Client: How does an antibody grip a helical surface where acidic side chains sit among greasy ones? My target is a Costars domain-containing protein from Rhabditida.

Target sequence: MTIVSPMWIPKIAPCFPKHIEREMVQVCEVIVEYGRVSKRTGQVAIQFGELFRVYQFISDKVVGMLLRARKHKMVDFEGEMLFQRRDEEVVITLLWTPEQIAAALAK

Starting Fv: VH: DVQLKQSGSSLVQPSQSLSVTCTVSGFSLILYRMHWVRQSPGKGLEWLGVIGLFIGSLYNAAFISRLSITKDNSKSQVFFKMNSLQARDTAIYYCARERRTYEGRPALAYWGQGTSVTVSS VL: DIQVTQTPSSLSASLGGKVTITCKTSQDVFKYFAWYQHKPGKGPRLLIHYASTLQPGIPSRFSGSGSGRDYSFSISNLEPEDIATYYCLQSIMVFTFGGGTKLEIK

In silico complex, binder last:
Amino acid sequence: MTIVSPMWIPKIAPCFPKHIEREMVQVCEVIVEYGRVSKRTGQVAIQFGELFRVYQFISDKVVGMLLRARKHKMVDFEGEMLFQRRDEEVVITLLWTPEQIAAALAK
Amino acid sequence: DVQLKQSGSSLVQPSQSLSVTCTVSGFSLILYRMHWVRQSPGKGLEWLGVIGLFIGSLYNAAFISRLSITKDNSKSQVFFKMNSLQARDTAIYYCARERRTYEGRPALAYWGQGTSVTVSS
Amino acid sequence: DIQVTQTPSSLSASLGGKVTITCKTSQDVFKYFAWYQHKPGKGPRLLIHYASTLQPGIPSRFSGSGSGRDYSFSISNLEPEDIATYYCLQSIMVFTFGGGTKLEIK
Repeated sequence: MTIVSPMWIPKIAPCFPKHIEREMVQVCEVIVEYGRVSKRTGQVAIQFGELFRVYQFISDKVVGMLLRARKHKMVDFEGEMLFQRRDEEVVITLLWTPEQIAAALAK
Repeated sequence: DVQLKQSGSSLVQPSQSLSVTCTVSGFSLILYRMHWVRQSPGKGLEWLGVIGLFIGSLYNAAFISRLSITKDNSKSQVFFKMNSLQARDTAIYYCARERRTYEGRPALAYWGQGTSVTVSS
Repeated sequence: DIQVTQTPSSLSASLGGKVTITCKTSQDVFKYFAWYQHKPGKGPRLLIHYASTLQPGIPSRFSGSGSGRDYSFSISNLEPEDIATYYCLQSIMVFTFGGGTKLEIK
């Protein structure tokens, strides 16, 4: 079985081991589980509303975790903030593959 | 081909522990959540827990005090341990791989062959 | 944890007929819901996921529907190989199986 590889452009790889918090990794793991893989890009994405509904069973800090994960270039989404109801259709895109997350954490 | 191969059947005395190993092939264990489910005569299928990619395990609340799910990615193995078994824990125990598709919806599509566990009285 | 109530607990039906099984959840599970067939001596077989999406290789006489807290599963044109126990599963974070429905065919 082959995971559809994302169309990745060589970019400067972030130095994640020193600054990756467990809660940011948890957000990425949930995005992998419940999100959709783009056939065109291979990236995993999920709408904020869907992620928020799933995250009710984990914690009430999902917006804070998303903002921190974006700051660390693990995810991307439009807007300075995410509000329930207003932003339910905003797409959260995982910028790292599951393999890249795994490799960064295994060190 | 995706395969999940479980360690063999066990006869366990009351209050002792059960350990089952699920060895996987045809996929990278790093990329998939792995679940454990049992089938008992009295309750049918029961979900027991899942081990995530890196951040640990989630458990059925009824089992959390006596259940441990761990893994070794380099050996492609998932380990199930349950303590303090009683007669009601007699069941067939399964490991299962969570499906990941373009639609991204959780489902248990691939199952091990099952491990029959009998708790003697 | 989310409670799942599956009805009926058993069914008896004729070849070529149709049966329907229902599951209700204690909370909205947003279609994170699946249906399984389980035969003795084999592992459970996934039939339907995301409430209504048929797995590859599963005959179209199996179907599922529902949303919110209410989900249904049907088998039409019953065949002898459909003798099994059927389970629903809610699959939002912490999974919960229904109690099962044992299907017998006369």

Consultant: It has to cover the nonpolar patches while accommodating the charges. Initially, the heavy chain lies across target E29 and E33 and reaches I101, A102 and L105, while the light chain meets Y34, V54, F57 and I58. Numbering is sequential along each chain; binder residues are marked heavy or light, and all others are the target's. Every structure and binding outcome here is computed, not measured. Each design is compared with the template, the best so far.

Client: Is light Y32Q expected to be affinity-enhancing or affinity-reducing?

Consultant: Expected to be strongly reducing. The CDR-L1 tyrosine rests against target Y34 and V54, and with glutamine no reliable pose emerges. A flexible amide probably cannot replace the ring's broad surface.

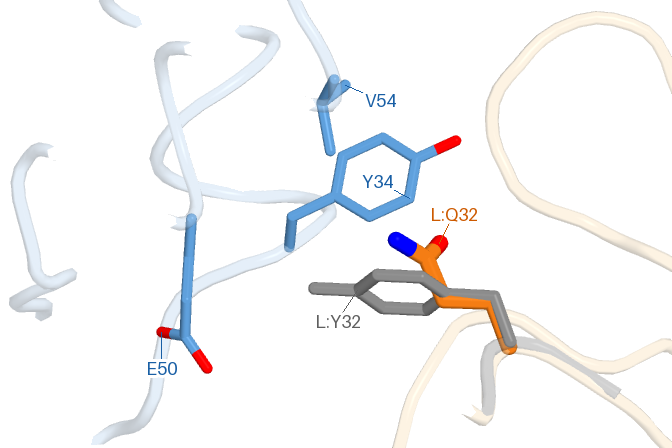
Light Y32Q on the template's pose near target Y34, E50 and V54, with the old side chain gray, the new orange and target residues blue. In every panel, a dashed line is a polar contact in that particular model; the description keeps to bonds found in a majority of the models.

Client: Should I expect heavy T101L to leave binding intact, or change it?

Consultant: Change it, for the better, by prediction. The CDR-H3 threonine grazes target V37, and leucine makes no steady contact. The gain may be indirect: the pose shifts, and heavy Y102 gains target V32, V44 and P98. This becomes the template.

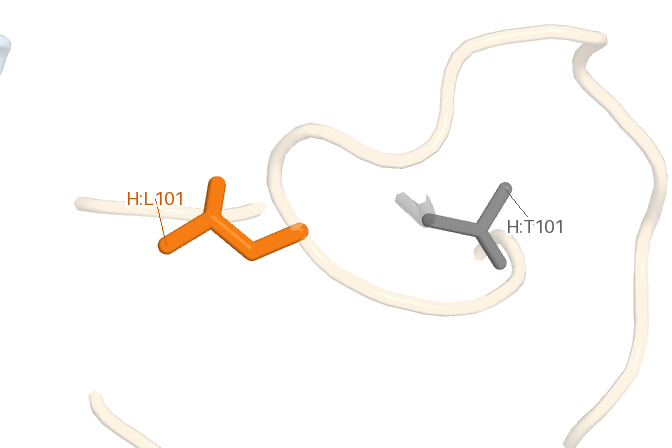
Heavy T101L, with the old binder laid onto the new pose.

Client: Assess whether heavy L53I+F54H with light F30H is likely to gain or lose affinity.

Consultant: Likely to lose a great deal, with no dependable pose. In CDR-H2, heavy L53 covers target E29 and V32, and heavy F54 sits among V25, P98, I101 and L105. Light F30 meets target R53. Polar histidine may suit these packing roles poorly, but the three replacements cannot be separated.

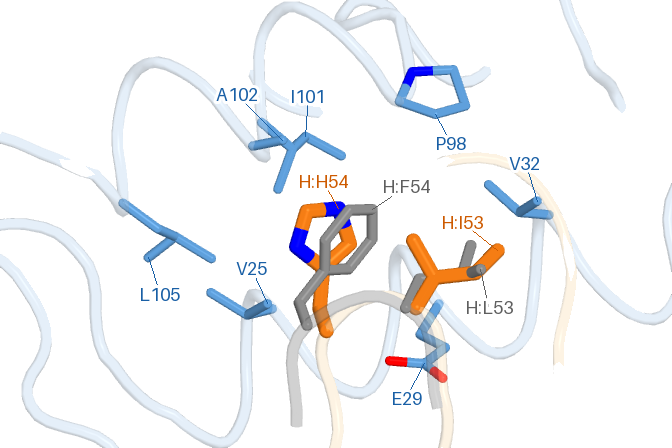
Heavy L53I+F54H on the template's pose, near target V25, E29, V32 and I101.

Client: Is heavy F54M+Y59I+R105P a neutral change as far as binding goes?

Consultant: No, it's predicted to be very detrimental. Proline removes a positive charge near target R36, and heavy position 59 loses a faint contact with target I9. Methionine keeps target P98 and I101 but leaves V25 and L105, while the CDR-H2 backbone hydrogen bonds move from E29 to E33. That slippage may be the cost, whichever replacement causes it.

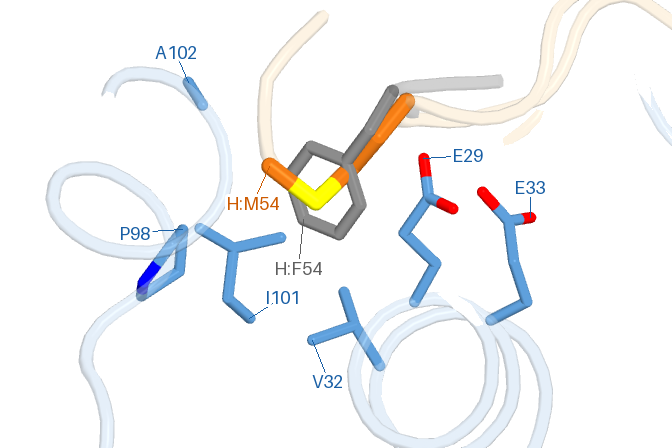
Heavy F54M near target E29, E33, P98 and I101, with the old binder laid onto the new pose.

Client: I'd welcome your opinion on whether heavy I55E+Y102L with light S91F pushes affinity up or down.

Consultant: Far down, in the prediction, with no credible pose. Heavy I55 lies against target V25, Q26 and E29, so glutamate could meet a like charge. Leucine removes the ring covering target V32, V37, V44 and P98, and phenylalanine may crowd light S91's backbone bond to target Y34. Any could be responsible.

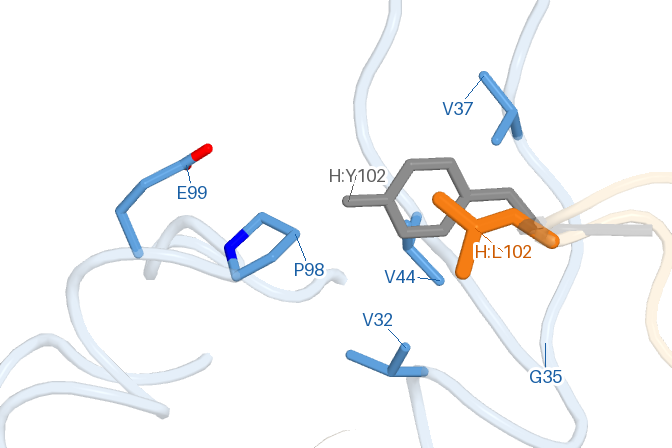
Heavy Y102L near target V32, V37, V44 and P98.

Client: If we make heavy L31K, do we lose affinity?

Consultant: No, predicted affinity is kept. The CDR-H1 leucine touches target P98 and E99; lysine keeps P98 and forms a salt bridge with E99. Heavy I55 loses its backbone bond to target E29, perhaps offsetting that. The template stays.

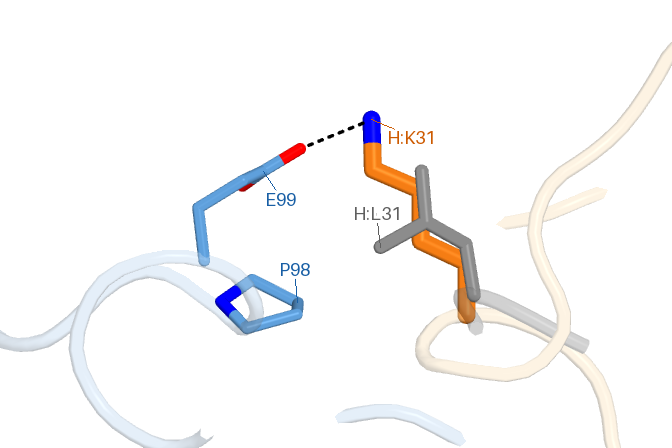
Heavy L31K beside target P98 and E99.

Client: Is heavy G56R expected to enhance or reduce affinity?

Consultant: Expected to reduce it. Glycine only brushes target W8, whereas arginine forms a salt bridge with E29. However, the pose moves, and heavy L53's backbone bond switches from target E29 to E33. The ion pair seems not to repay that displacement.

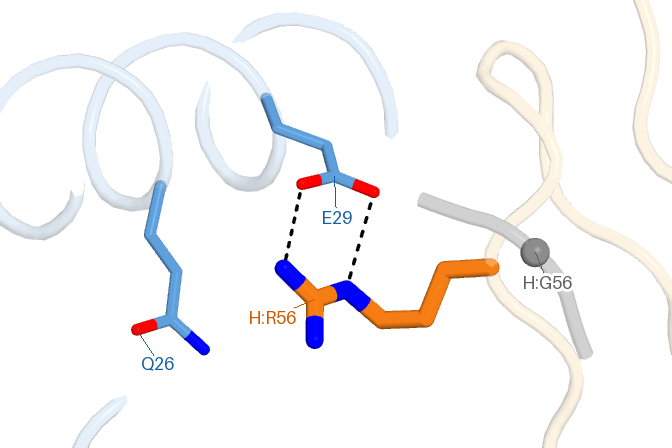
Heavy G56R near target Q26 and E29, with the old binder laid onto the new pose.

Client: Should I expect heavy Y102D to leave binding intact, or change it?

Consultant: Change it, much for the worse; the prediction finds no convincing pose. Tyrosine covers target V32, V37, V44 and P98 and pairs backbones with V37. A short, charged aspartate is probably costly to bury on that nonpolar patch.

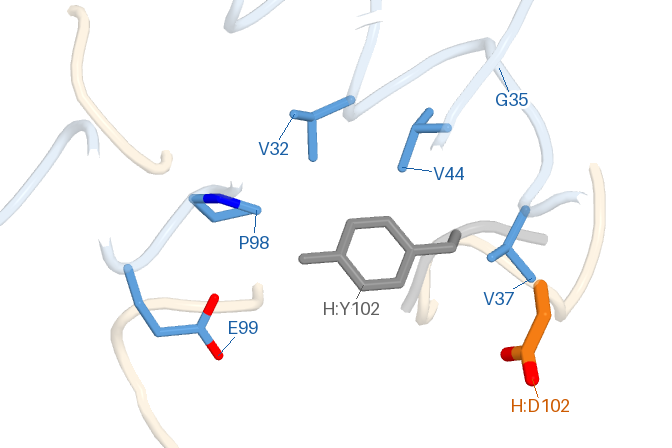
Heavy Y102D on the template's pose, near target V32, V37, V44 and P98.

Client: Is light D28W likely to gain or lose affinity?

Consultant: Likely to lose it heavily, with no trustworthy pose. This CDR-L1 aspartate scarcely reaches target F57, so its contacts don't explain the result.

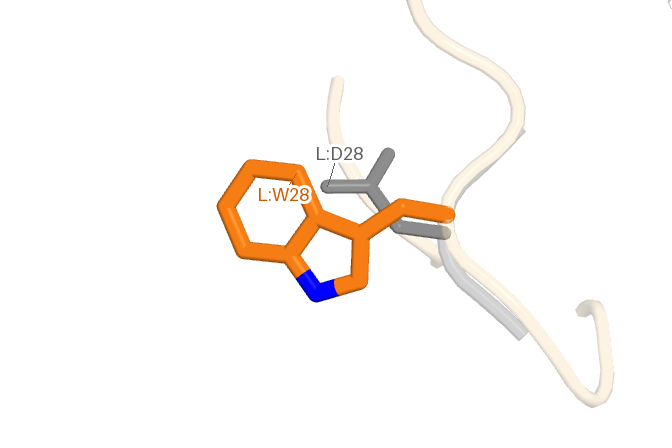
Light D28W laid onto the template's pose.

Client: Is heavy G52K+L53M with light F30L neutral for binding?

Consultant: No, it's predicted to be beneficial. Where glycine hardly touches the target, lysine forms salt bridges with both E29 and E33. Methionine preserves the contacts with target E29 and V32, backbone bond included, and light L30 still meets target R53. Charge pairing is a plausible reason, though lysine is not tested alone. All three enter the template.

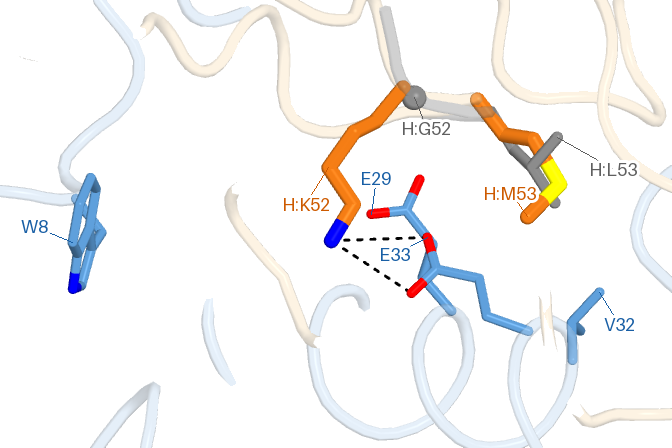
Heavy G52K+L53M near target W8, E29, V32 and E33.

Client: Does heavy S57L+Y102F with light Y32I push affinity up or down?

Consultant: Down, as modelled. Heavy position 57 goes from marginal contact to nothing steady, and phenylalanine retains the tyrosine's contacts. Light Y32, which now also hydrogen-bonds to target E50, gives way to an isoleucine touching only Y34. The pose shifts, and light S91 loses its bond to target Y34. I suspect the light chain losses, without proof.

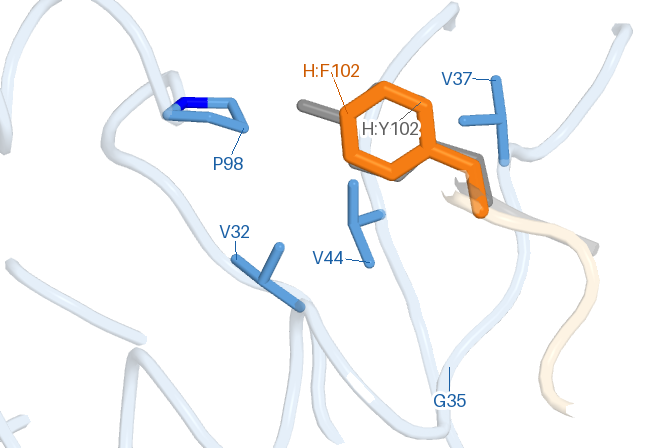
Heavy Y102F near target V32, V37, V44 and P98.

Client: If we make heavy L31I+Y59I with light M93L, do we lose affinity?

Consultant: No, it's expected to hold. Heavy I31 keeps target P98 but drops E99, and heavy position 59 loosens its contact with target K11. In CDR-L3, leucine keeps target F57 and I58 and adds packing against Y34. Small gains and losses may cancel. The template stays.

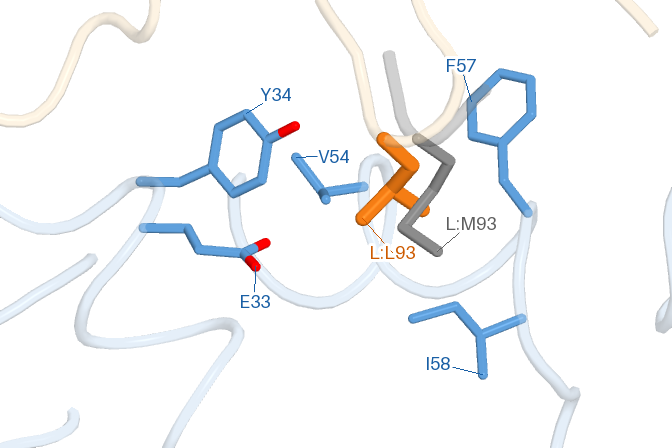
Light M93L near target Y34, V54, F57 and I58.

Client: Is light M93I expected to be affinity-enhancing or affinity-reducing?

Consultant: Expected to be enhancing. Isoleucine keeps methionine's backbone bond to target Y34 and its contacts with F57 and I58, and adds packing against Y34 and V54. Its compact, branched shape seems to fit this hydrophobic cluster. The pose adjusts, with heavy K52 losing its bridge to target E29 and heavy I55 regaining a backbone bond there. This becomes the template.

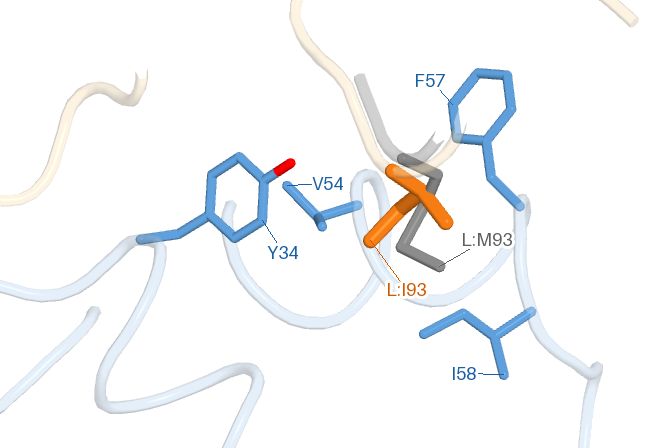
Light M93I among target Y34, V54, F57 and I58.

Client: Should I expect heavy F54L with light Q27L+Y32T to leave binding intact?

Consultant: No, predicted binding changes for the worse. Heavy L54 keeps most of the ring's contacts but loses target P98, and light position 27 touches target F57 either way. Threonine gives up target V54 and the E50 hydrogen bond, and hardly reaches Y34. Either lost ring could matter.

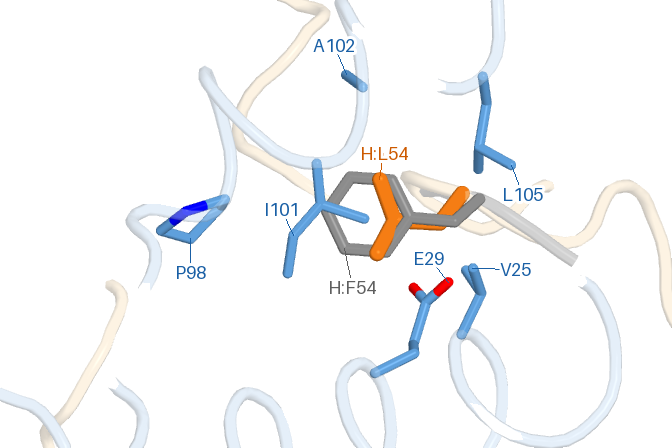
Heavy F54L near target V25, P98, I101 and L105.

Client: Assess whether light V94I is likely to gain or lose affinity.

Consultant: Likely neither; affinity probably holds. Neither side chain at this CDR-L3 position contacts the target steadily, so the extra carbon seems to have little to do. The template keeps valine.

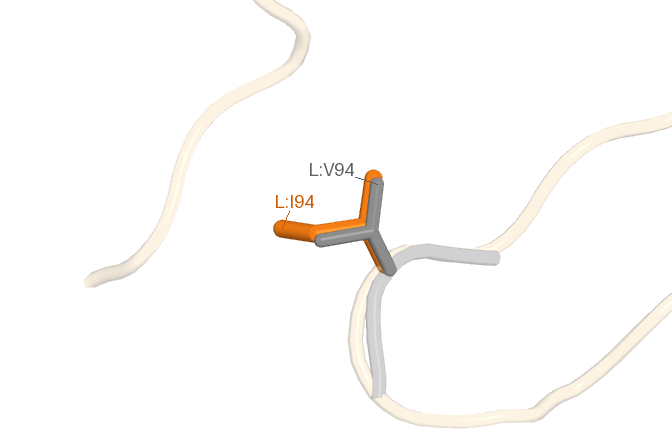
Close-up of light V94I.

Client: Is heavy F54H by itself a neutral change?

Consultant: No, it's predicted to be severely detrimental. Histidine adds a hydrogen bond to target E29 and keeps I101 and L105, but loses V25, P98 and A102. Heavy I55 also loses its backbone bond to target E29. A smaller, polar ring apparently cannot match phenylalanine's hydrophobic coverage.

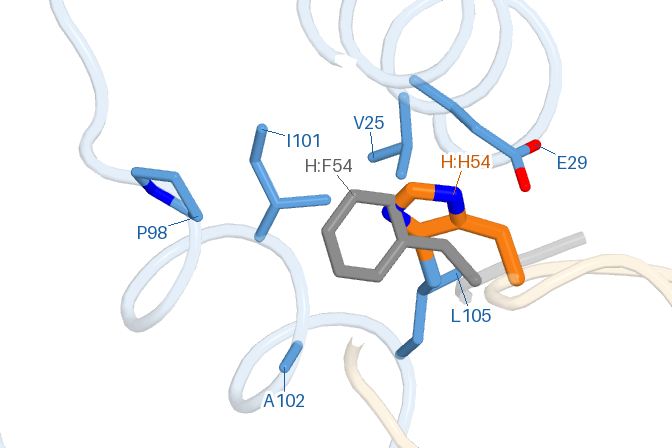
Heavy F54H near target V25, E29, P98, I101, A102 and L105.

Client: What's your opinion on heavy R33S+E98L with light S91A: affinity up or down?

Consultant: Up, by prediction. Serine trades arginine's salt bridge with target E33 for a hydrogen bond. Leucine removes a negative charge near that same glutamate and packs against it, while alanine keeps the backbone bond to target Y34. Relieved repulsion may help, but no replacement is isolated. All three join the template.

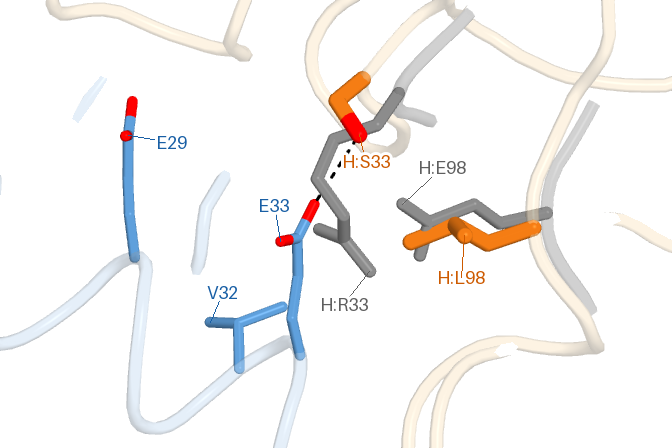
Heavy R33S+E98L near target E29, V32 and E33.

Client: If we make light Q27V, do we lose affinity?

Consultant: No, computed affinity is kept. Valine sits against target F57, which glutamine only skims, and light I92 gains target V54. These additions seem too small to matter, so the template stays.

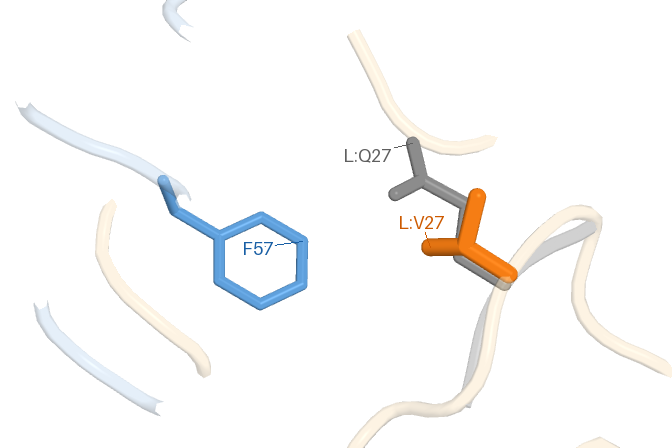
Light Q27V beside target F57.

Client: Which design is best overall?

Consultant: The one carrying heavy R33S+G52K+L53M+E98L+T101L and light F30L+S91A+M93I. It is predicted to bind far better than the start, with a confidently modelled interface.

Final Fv: VH: DVQLKQSGSSLVQPSQSLSVTCTVSGFSLILYSMHWVRQSPGKGLEWLGVIKMFIGSLYNAAFISRLSITKDNSKSQVFFKMNSLQARDTAIYYCARLRRLYEGRPALAYWGQGTSVTVSS VL: DIQVTQTPSSLSASLGGKVTITCKTSQDVLKYFAWYQHKPGKGPRLLIHYASTLQPGIPSRFSGSGSGRDYSFSISNLEPEDIATYYCLQAIIVFTFGGGTKLEIK

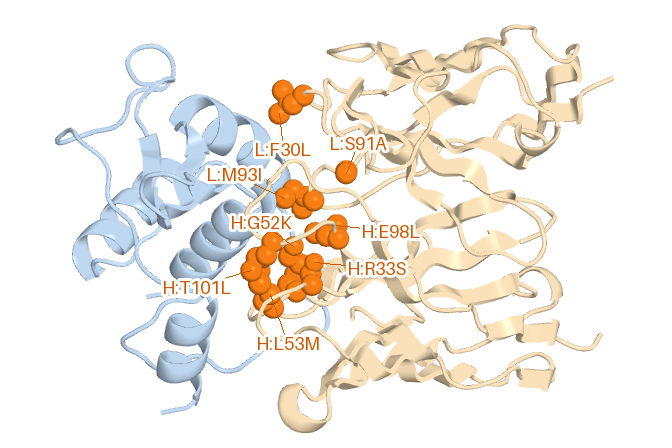
The final complex, with the target pale blue, the binder pale orange and side chains that differ from the start as orange spheres.

Client: So what does this target want from a binder?

Consultant: The predictions favor covering three nonpolar patches. Heavy position 54 does best with phenylalanine against target V25, P98, I101, A102 and L105. Heavy 102 suits an aromatic ring over target V32 and V44, helped indirectly by leucine at heavy 101. Around target Y34 and V54, they favor tyrosine at light 32, which also bonds to target E50, and isoleucine at light 93, which reaches target F57 and I58.

Near target E29 and E33, the favored combination is lysine at heavy 52, serine at heavy 33 and leucine at heavy 98, though each arrives with other replacements. Backbone bonds from heavy 53 to 55 stay on target E29, and those from light 91 and 93 on target Y34.

The predictions argue against swapping those three aromatic residues for smaller polar or charged ones, against tryptophan at light 28, and against gaining a salt bridge by displacing CDR-H2, as arginine at heavy 56 does.